# Side-chain chemistry at a minibinder interface with cell division cycle protein 27 homolog B

A surface that interleaves nonpolar and charged groups poses a double problem: a binder must cover the former without stranding the latter away from water or a polar partner. The site examined here, on cell division cycle protein 27 homolog B from Mesangiospermae, was of this kind, with methionine and leucine lying among aspartate, glutamate and lysine. All structures and outcomes below came from computation, and none was measured experimentally.

Target sequence: MYSSCNFFILHWCFIYIHRYVALEDFENGIKSFQNALRIDSRHYNAWHGLGMVYLRQEKFEISEHHFRLAFQINPCSSVIMSYLGTALHTLKKNKEALEMMDRAILADKKNPLPFYQKANILVSMENFDGALAVLEELKEFAPRECSIYALMGRIYKRRNMYDRAMLNFGLALDLKPSATDVAAIKAAIEKLHVPDELEDKDAL

Starting 72-residue minibinder: SKEERLEKLAEQIEASKGELTALELQLEAVRANNPQGDPDANKEIERLAFKIAKVRVRLYDLREDVEEVEEE

Here is the predicted structure of the unmutated complex.
Amino acid sequence: MYSSCNFFILHWCFIYIHRYVALEDFENGIKSFQNALRIDSRHYNAWHGLGMVYLRQEKFEISEHHFRLAFQINPCSSVIMSYLGTALHTLKKNKEALEMMDRAILADKKNPLPFYQKANILVSMENFDGALAVLEELKEFAPRECSIYALMGRIYKRRNMYDRAMLNFGLALDLKPSATDVAAIKAAIEKLHVPDELEDKDAL
Amino acid sequence: SKEERLEKLAEQIEASKGELTALELQLEAVRANNPQGDPDANKEIERLAFKIAKVRVRLYDLREDVEEVEEE
């Protein structure tokens, strides 16, 4: 088990993972994480941080490699497993991705990320019933996460269950999604409006 | 004034919440009377679901307007 080589360096790099990714400052992020690895080659948060930067750059093979290095050093982290599973999914290794998400769930049953990513993988495999079941589990302990309802809405839309799709998109809006997500949800609601033959037909 | 604008927004939010509650009750009633999946009831369910979604869009926009006024 990774016991610690320098807690303050590891904690500092973890804070900077989110900063560099959010600011899209990839060059400085890579330099910072590489410097940490020169000091301590077992710095798993630096390996994870590099994986995150390469994932945002859509360099999926390199991203998976770096997440796997972080996983080999810290195989008990639900977060590292979740991102390794995400990278495996982008490489179309869906069986491995699902197995990694299941392990991530077992490692931390209150981590919402592997539930959400498992649902996405199942959707890509057209296993809509399985995806909905996972999202219902996630909803039980994270009922205020808008992404759950947005994804359920998209699943119901693909199943032509437009009433449930519209209701879930509406619930997602109640939970204050990002501005980008709001625009997508509003557009999805408008596209789902089915002309009712019993409605007024005086458009024109 | 800022206070008048917030009062008008609050009134609009409360009216929209009332409309949402009424639509949700109508939807529940149609579902409760439709165990067989009647096609006319299914069309009504879709119509009500669309109206509910539109009210929730309006509520989101009104709440955003409140936040903008409060930040002035």
């Amino acid at each position: 088990m990774y016991s610690s080589c320098n807690f303050f360096i590891l904690h500092w790099c973890f804070i900077y993972i989110h900063r560099y990714v959010a600011l899209e400052d990839f060059e400085n992020g890579i330099k910072s994480f590489q410097n940490a690895l020169r000091i301590d080659s077992r710095h798993y948060n630096a390996w994870h941080g590099l994986g995150m930067v390469y994932l945002r750059q859509e360099k999926f093979e390199i991203s998976e490699h770096h997440f796997r290095l972080a996983f080999q050093i810290n195989p008990c982290s639900s977060v590292i497993m979740s991102y390794l599973g995400t990278a495996l999914h982008t490489l179309k290794k869906n069986k491995e991705a699902l197995e990694m998400m299941d392990r991530a769930i077992l490692a931390d049953k209150k981590n919402p990320l592997p539930f959400y990513q498992k649902a996405n993988i199942l959707v890509s495999m057209e296993n809509f019933d399985g995806a909905l079941a996972v999202l219902e589990e996630l909803k039980e302990f994270a009922p205020r996460e808008c992404s759950i309802y947005a994804l359920m809405g998209r699943i119901y839309k693909r199943r032509n269950m437009y009433d449930r799709a519209m209701l879930n998109f509406g619930l997602a809006l109640d939970l204050k999604p990002s501005a980008t997500d709001v625009a997508a949800i509003k557009a999805a609601i408008e596209k789902l409006h089915v002309p009712d033959e019993l409605e007024d037909k005086d458009a024109l | 004034s800022k206070e008048e604008r917030l009062e008008k927004l609050a009134e609009q939010i409360e009216a929209s919440k009332g409309e949402l509650t009424a639509l949700e009750l109508q939807l529940e009633a149609v579902r409760a009377n439709n165990p067989q999946g009647d096609p006319d009831a299914n069309k009504e369910i879709e119509r009500l679901a669309f109206k509910i979604a539109k009210v929730r869009v309006r509520l989101y926009d009104l709440r955003e307007d409140v936040e903008e006024v409060e930040e002035e």

Helix 2 of the binder supplied most of the initial interface. Its I45, A49, F50, I52 and A53, together with L27 of helix 1, covered target D163, M166, L167, I189 and H193, while V57 and Y60 reached toward target L173, K186 and V182. Binder R31, K54, R56 and D61 formed salt bridges with target D163, E190, D174 and K186, respectively. Each variant was made from, and compared with, the best design so far, called the incumbent. All mutations were in the binder.

## The face formed by target D163, L167 and D174

The first variant, R31E with E46M and R56N, came out behind the starting design in the prediction. Binder R31 and R56 had paired with target D163 and D174, whereas E46 had only grazed target Y162, D163 and M166. The variant could not be placed reliably on the target. Losing both arginines, and bringing an acid near D163, may have spoiled the charge match.

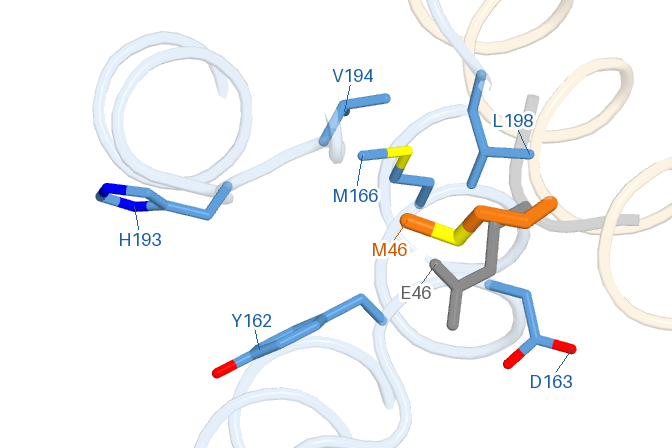
E46M near target Y162, D163 and M166, with the old side chain in gray, the new one in orange and target residues in blue. Here and below, any dashes link polar atoms that lie close in one sampled model; the text follows the consensus of the predictions, so the two can differ.

L27A, A49I and I52V together ranked far lower and left the binding mode uncertain. All three original residues had rested against target L167. Shortening two while enlarging the third plausibly disrupted the fit around that leucine, although their effects could not be separated.

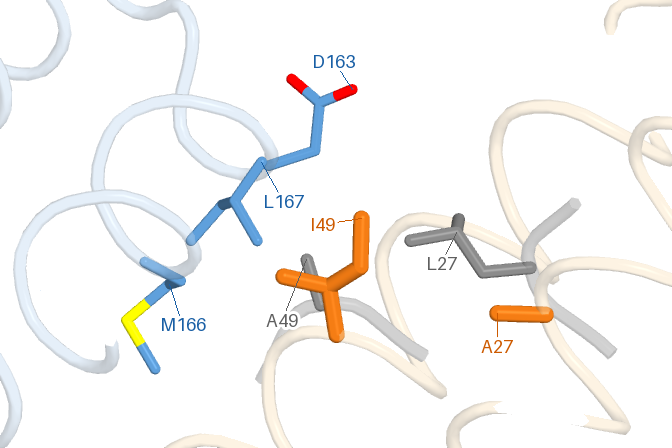
A49I and L27A beside target D163, M166 and L167.

Pairing E46S with R56A underperformed by a wide margin in silico, with no dependable placement. E46 had made little contact, but R56 had lain over target G170 and bridged to D174. Alanine offers neither that reach nor that charge, making R56A the likelier cause.

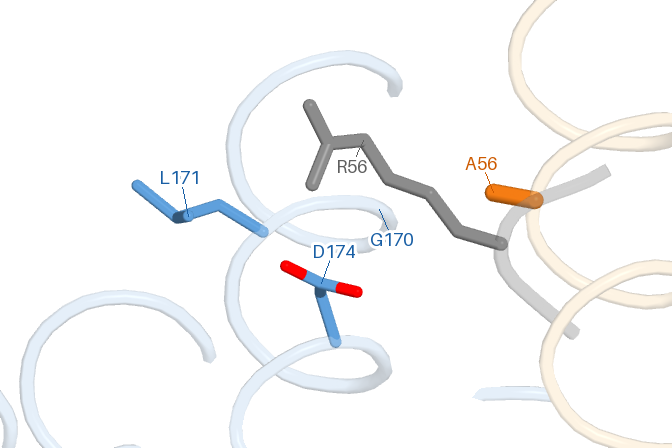
R56A opposite target G170, L171 and D174.

With A49T alone, the modelled interaction became much weaker and the complex was no longer well defined. The alanine methyl had nestled among target D163, M166 and L167. Threonine branches close to the backbone, adds a hydroxyl and is less suited to a helix, so the result suggested a tight space with little tolerance for bulk.

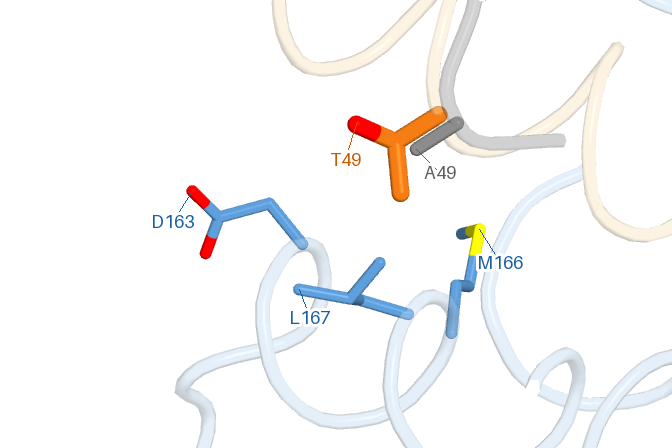
A49T among target D163, M166 and L167.

## The stretch from target M166 to K186

V57S came out far ahead in the prediction and became the incumbent. Valine had pressed against target L173 and K186, which serine only brushed, so these contacts did not by themselves explain the gain. A smaller, polar residue may have suited the nearby lysine or let the helix settle more closely. Consistent with the latter, binder F50 now also reached target I189, and E46 lay against target Y162.

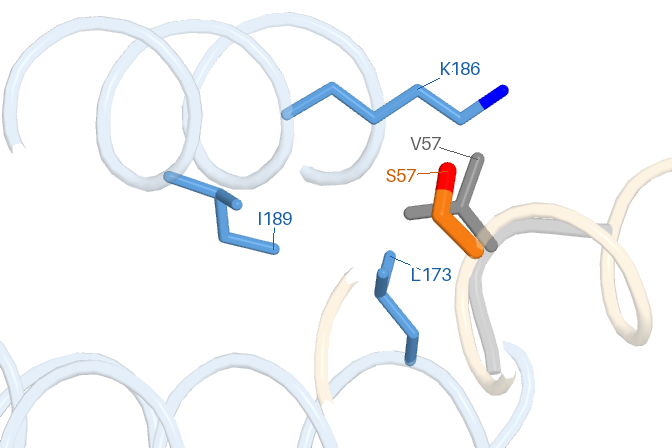
V57S near target L173, K186 and I189.

Against this serine-bearing incumbent, R47L with F50D and A53H ranked far lower, yielding no trustworthy arrangement. Binder R47 had merely skimmed target D196, but F50 and A53 had jointly covered target M166 and I189. A carboxylate in place of the ring and an imidazole in place of the methyl probably suited that nonpolar surface poorly.

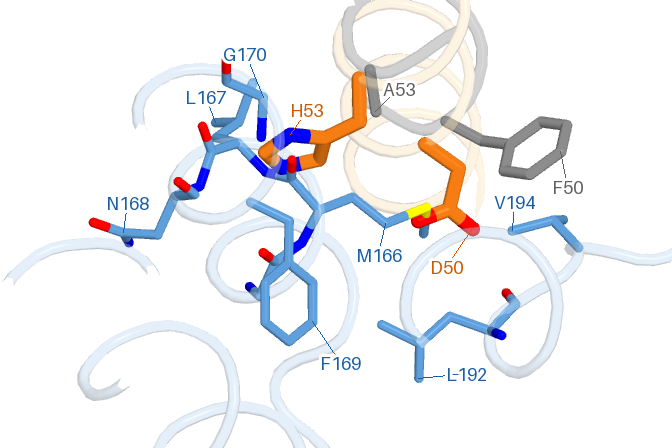
F50D and A53H, with the variant overlaid on the earlier design's pose, near target M166, L167 and G170.

The modelled interaction also weakened greatly with F50W and D61E, and the binder's position became uncertain. Both mutations preserved chemical class while adding size. Tryptophan may have overfilled the space among target M166, I189 and H193, or the longer acid may have fitted target K186 less well.

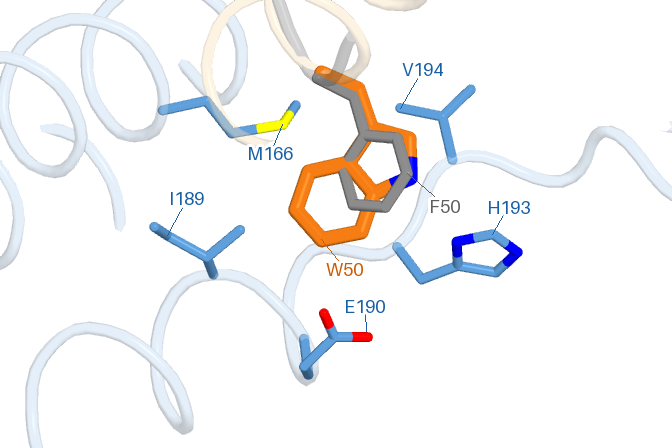
F50W, with the variant overlaid on the earlier design's pose, beside target M166, I189 and H193.

A variant carrying F50Y, R56I and Y60F fell far behind in the prediction, without a credible binding mode. It added a hydroxyl to the ring over target M166, removed one from the ring against target V182, and eliminated the arginine paired with target D174. That lost charge was a plausible cause, but it was not tested alone.

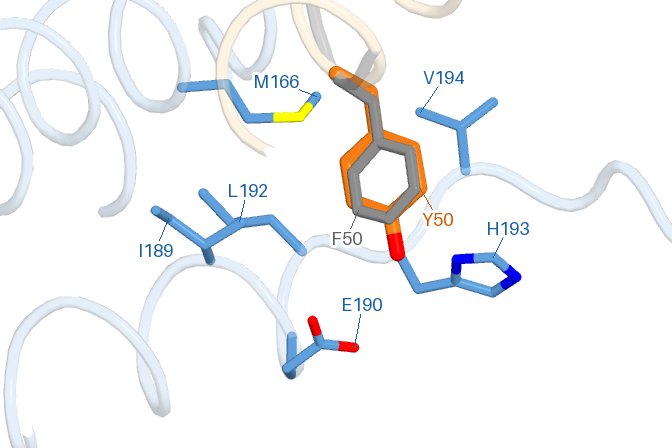
F50Y, with the variant overlaid on the earlier design's pose, near target M166, I189, E190 and H193.

I45L, A53G and D61N underperformed heavily in silico and could not be positioned with confidence. The original residues had met target D163, the M166 and I189 pair, and K186, respectively. Glycine removes a methyl and tends to destabilize helices, while asparagine cannot form a salt bridge; either could have contributed.

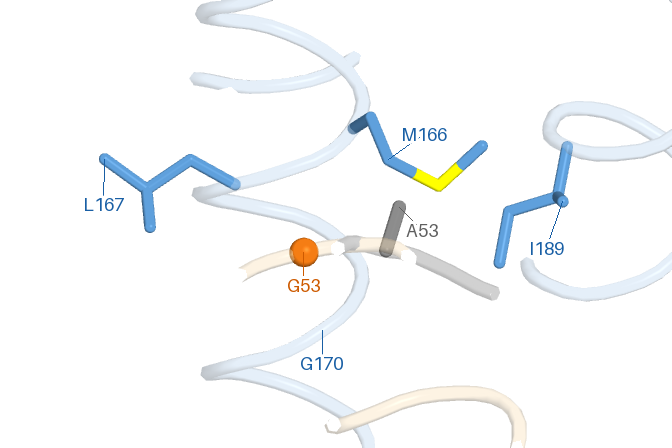
A53G facing target M166, L167, G170 and I189.

The combination of I45M, E46D and K51R ranked far lower, again with an unresolved placement. Binder K51 had held no lasting contact with the target, whereas I45 and E46 had lain against target D163 and Y162. A more flexible residue at 45 and a shorter acid at 46 may have loosened this end of the helix.

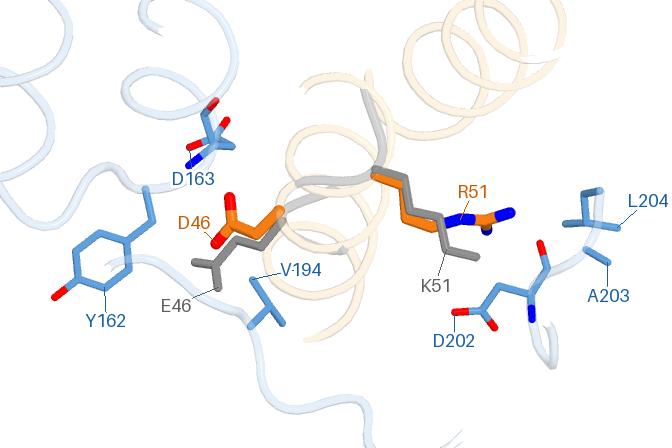
E46D and K51R, with the variant overlaid on the earlier design's pose, near target Y162, D163 and V194.

F50N with R56E made the modelled interaction much weaker, and no reliable complex emerged. The variant withdrew the aromatic cover from target M166, I189 and H193 and turned the partner of target D174 into a like charge. Both changes were chemically unfavorable, and their shares remained unknown.

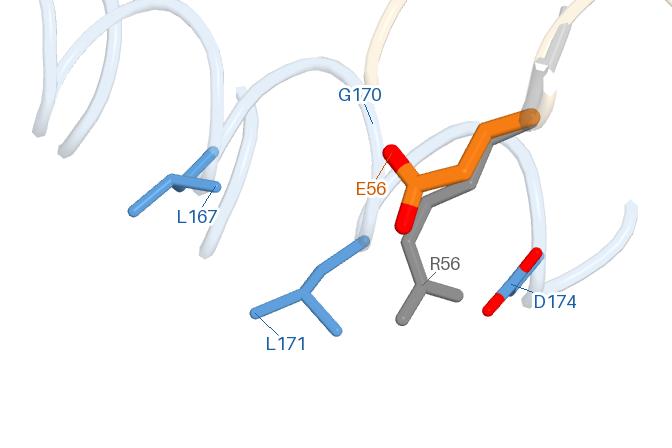
R56E, with the variant overlaid on the earlier design's pose, opposite target G170, L171 and D174.

## The rim around target Y162 and V194

E46P came out far behind in the prediction. Proline gave up the glutamate's contact with target Y162 and only grazed D163, while binder F50 lost target I189. Because proline lacks the amide hydrogen used in helical hydrogen bonds, a distortion extending into the next turn was a reasonable inference.

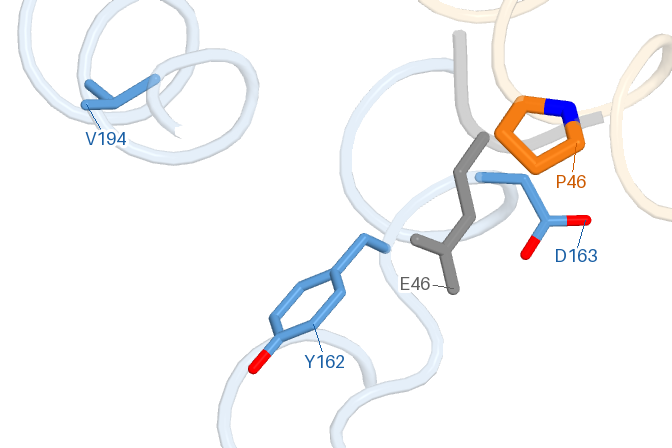
E46P beside target Y162, D163 and V194.

R47K ranked about level with the incumbent and was not adopted. The arginine's marginal contact with target D196 disappeared, as did that between binder E46 and target Y162. Neither appeared essential, at least with the positive charge at 47 preserved.

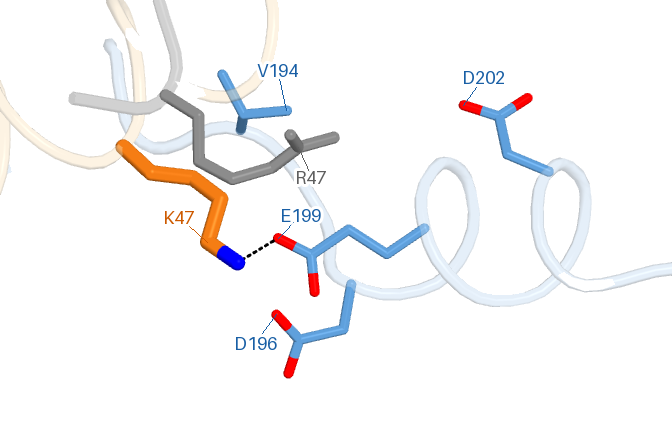
R47K near target V194, D196 and E199.

Q26R, E46Y and I52E together underperformed greatly in silico. Binder Y46 did gain contacts, lying against target Y162, M166 and V194 and hydrogen bonding to the backbone of L192, while position 26 stayed off the interface. However, E52 abandoned target L167, and binder L27 and A49 lost it too. Introducing a charge beside that leucine probably cost more than the rim contacts could repay.

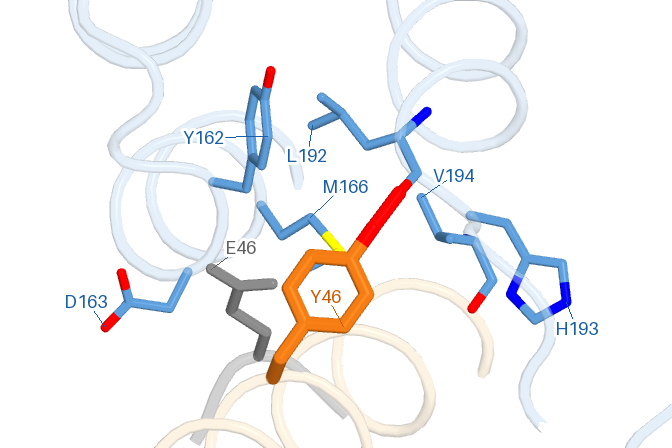
E46Y among target Y162, M166, L192 and V194.

R31Y with E46R outperformed the incumbent in silico and replaced it. Y31 surrendered the salt bridge to target D163, keeping only light contact with D163 and L167. R46 lay along target Y162 and V194 and donated a hydrogen bond to the backbone of L192. Arginine's long stem and terminal donors seemed well matched to this rim, although neither mutation was isolated.

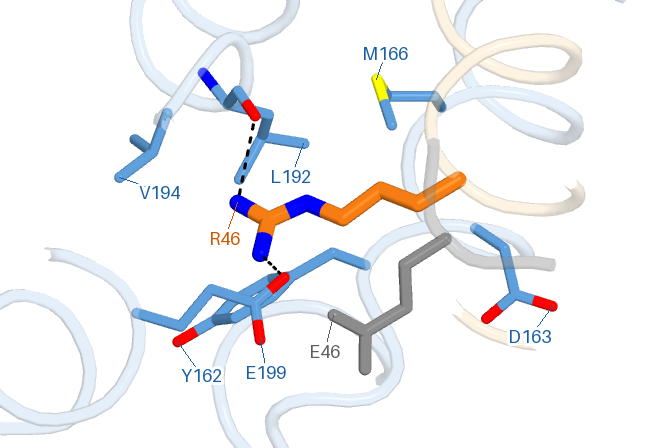
R46, introduced by E46R, beside target Y162, L192 and V194.

## The surface by target E190 and the periphery

Adding T21A, R47K and F50Y strengthened the modelled interaction, and all three were carried forward. Positions 21 and 47 made no persistent target contact before or after. Y50 retained the ring's contacts with target M166, I189 and H193 and added a hydrogen bond to E190, while binder R56 extended onto target L171. Tyrosine was the likeliest contributor, which suggested that its earlier poor showing arose from the accompanying mutations or the different background.

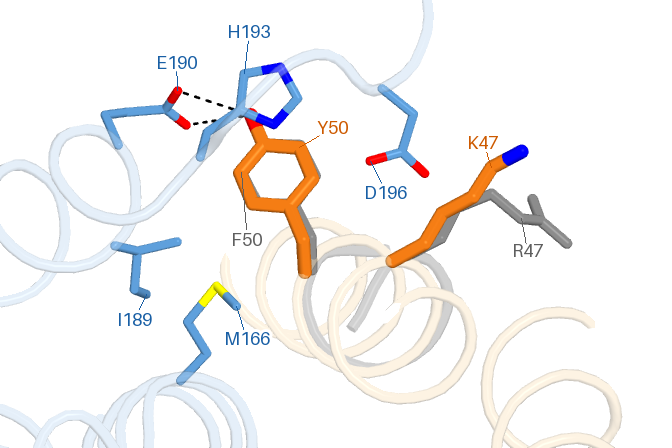
F50Y and R47K near target M166, I189, E190, H193 and D196.

I45N, A49H and R56V ranked lower, and the binder adopted a different pose. N45 lost target D163; H49 left the M166 and L167 patch for target V79 and Y83, hydrogen bonding to the latter; and V56 merely brushed target L55. Bulk at 49 and the missing salt bridge to target D174 may have made the original site unfavorable.

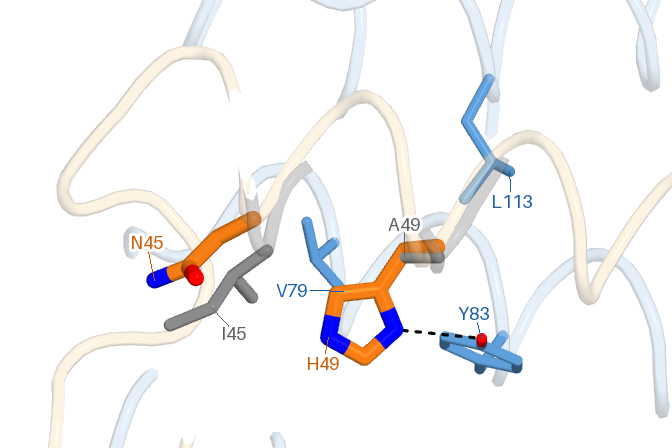
A49H and I45N, with the old binder overlaid on the new pose, near target V79, Y83 and L113.

E7A left the predicted ranking essentially unchanged and was not retained. Neither side chain at this helix 1 position engaged the target, consistent with the neutral result.

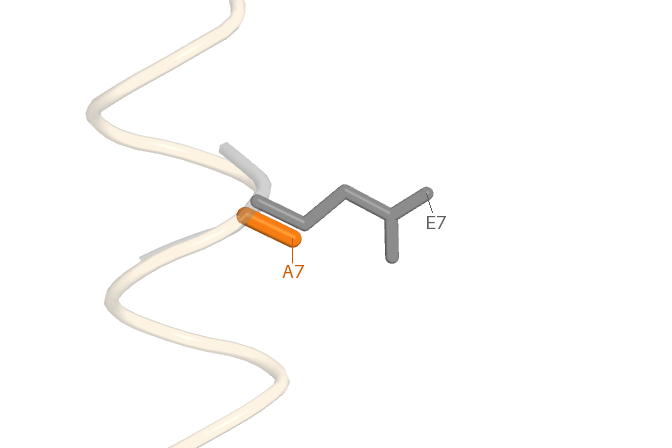
E7A, with no target residue close enough to be drawn.

## The interface as a whole

The best design overall carried T21A, R31Y, E46R, R47K, F50Y and V57S, and ranked far higher than the start, with a confidently predicted interface. In its model, binder Y31 hydrogen bonded to target D163, and binder R63 joined R56 in pairing with target D174.

Final sequence: SKEERLEKLAEQIEASKGELAALELQLEAVYANNPQGDPDANKEIRKLAYKIAKVRSRLYDLREDVEEVEEE

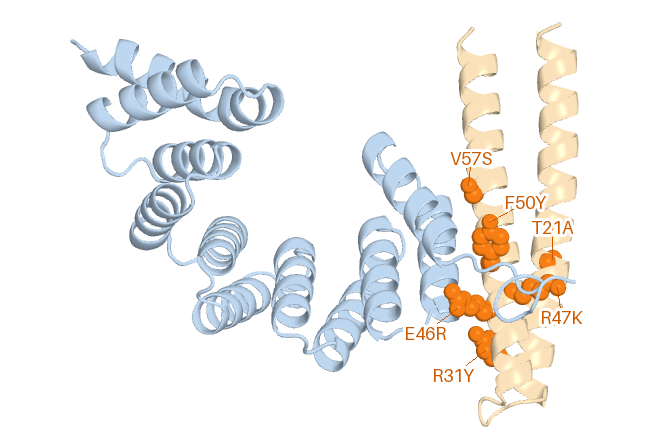
The whole final complex, with the target in pale blue, the binder in pale orange and side chains differing from the start as orange spheres.

The predictions favored a snug nonpolar center over target M166, L167 and I189, built from alanines at binder positions 49 and 53, aliphatic residues at 27, 45 and 52, and a ring at 50, preferably a tyrosine reaching target E190. Around it, they favored arginine at 56 facing target D174, a long hydrogen-bond donor at 46 reaching the backbone of target L192, and a small polar serine at 57. Binder K54, Y60 and D61 remained as partners for target E190, V182 and K186.

The clearest substitutions to avoid, each tested alone, were threonine at 49 and proline at 46. The predictions also disfavored acids at 50 or 52, histidine or glycine at 53, and every replacement tried for R56, although those inferences rested on variants with several mutations.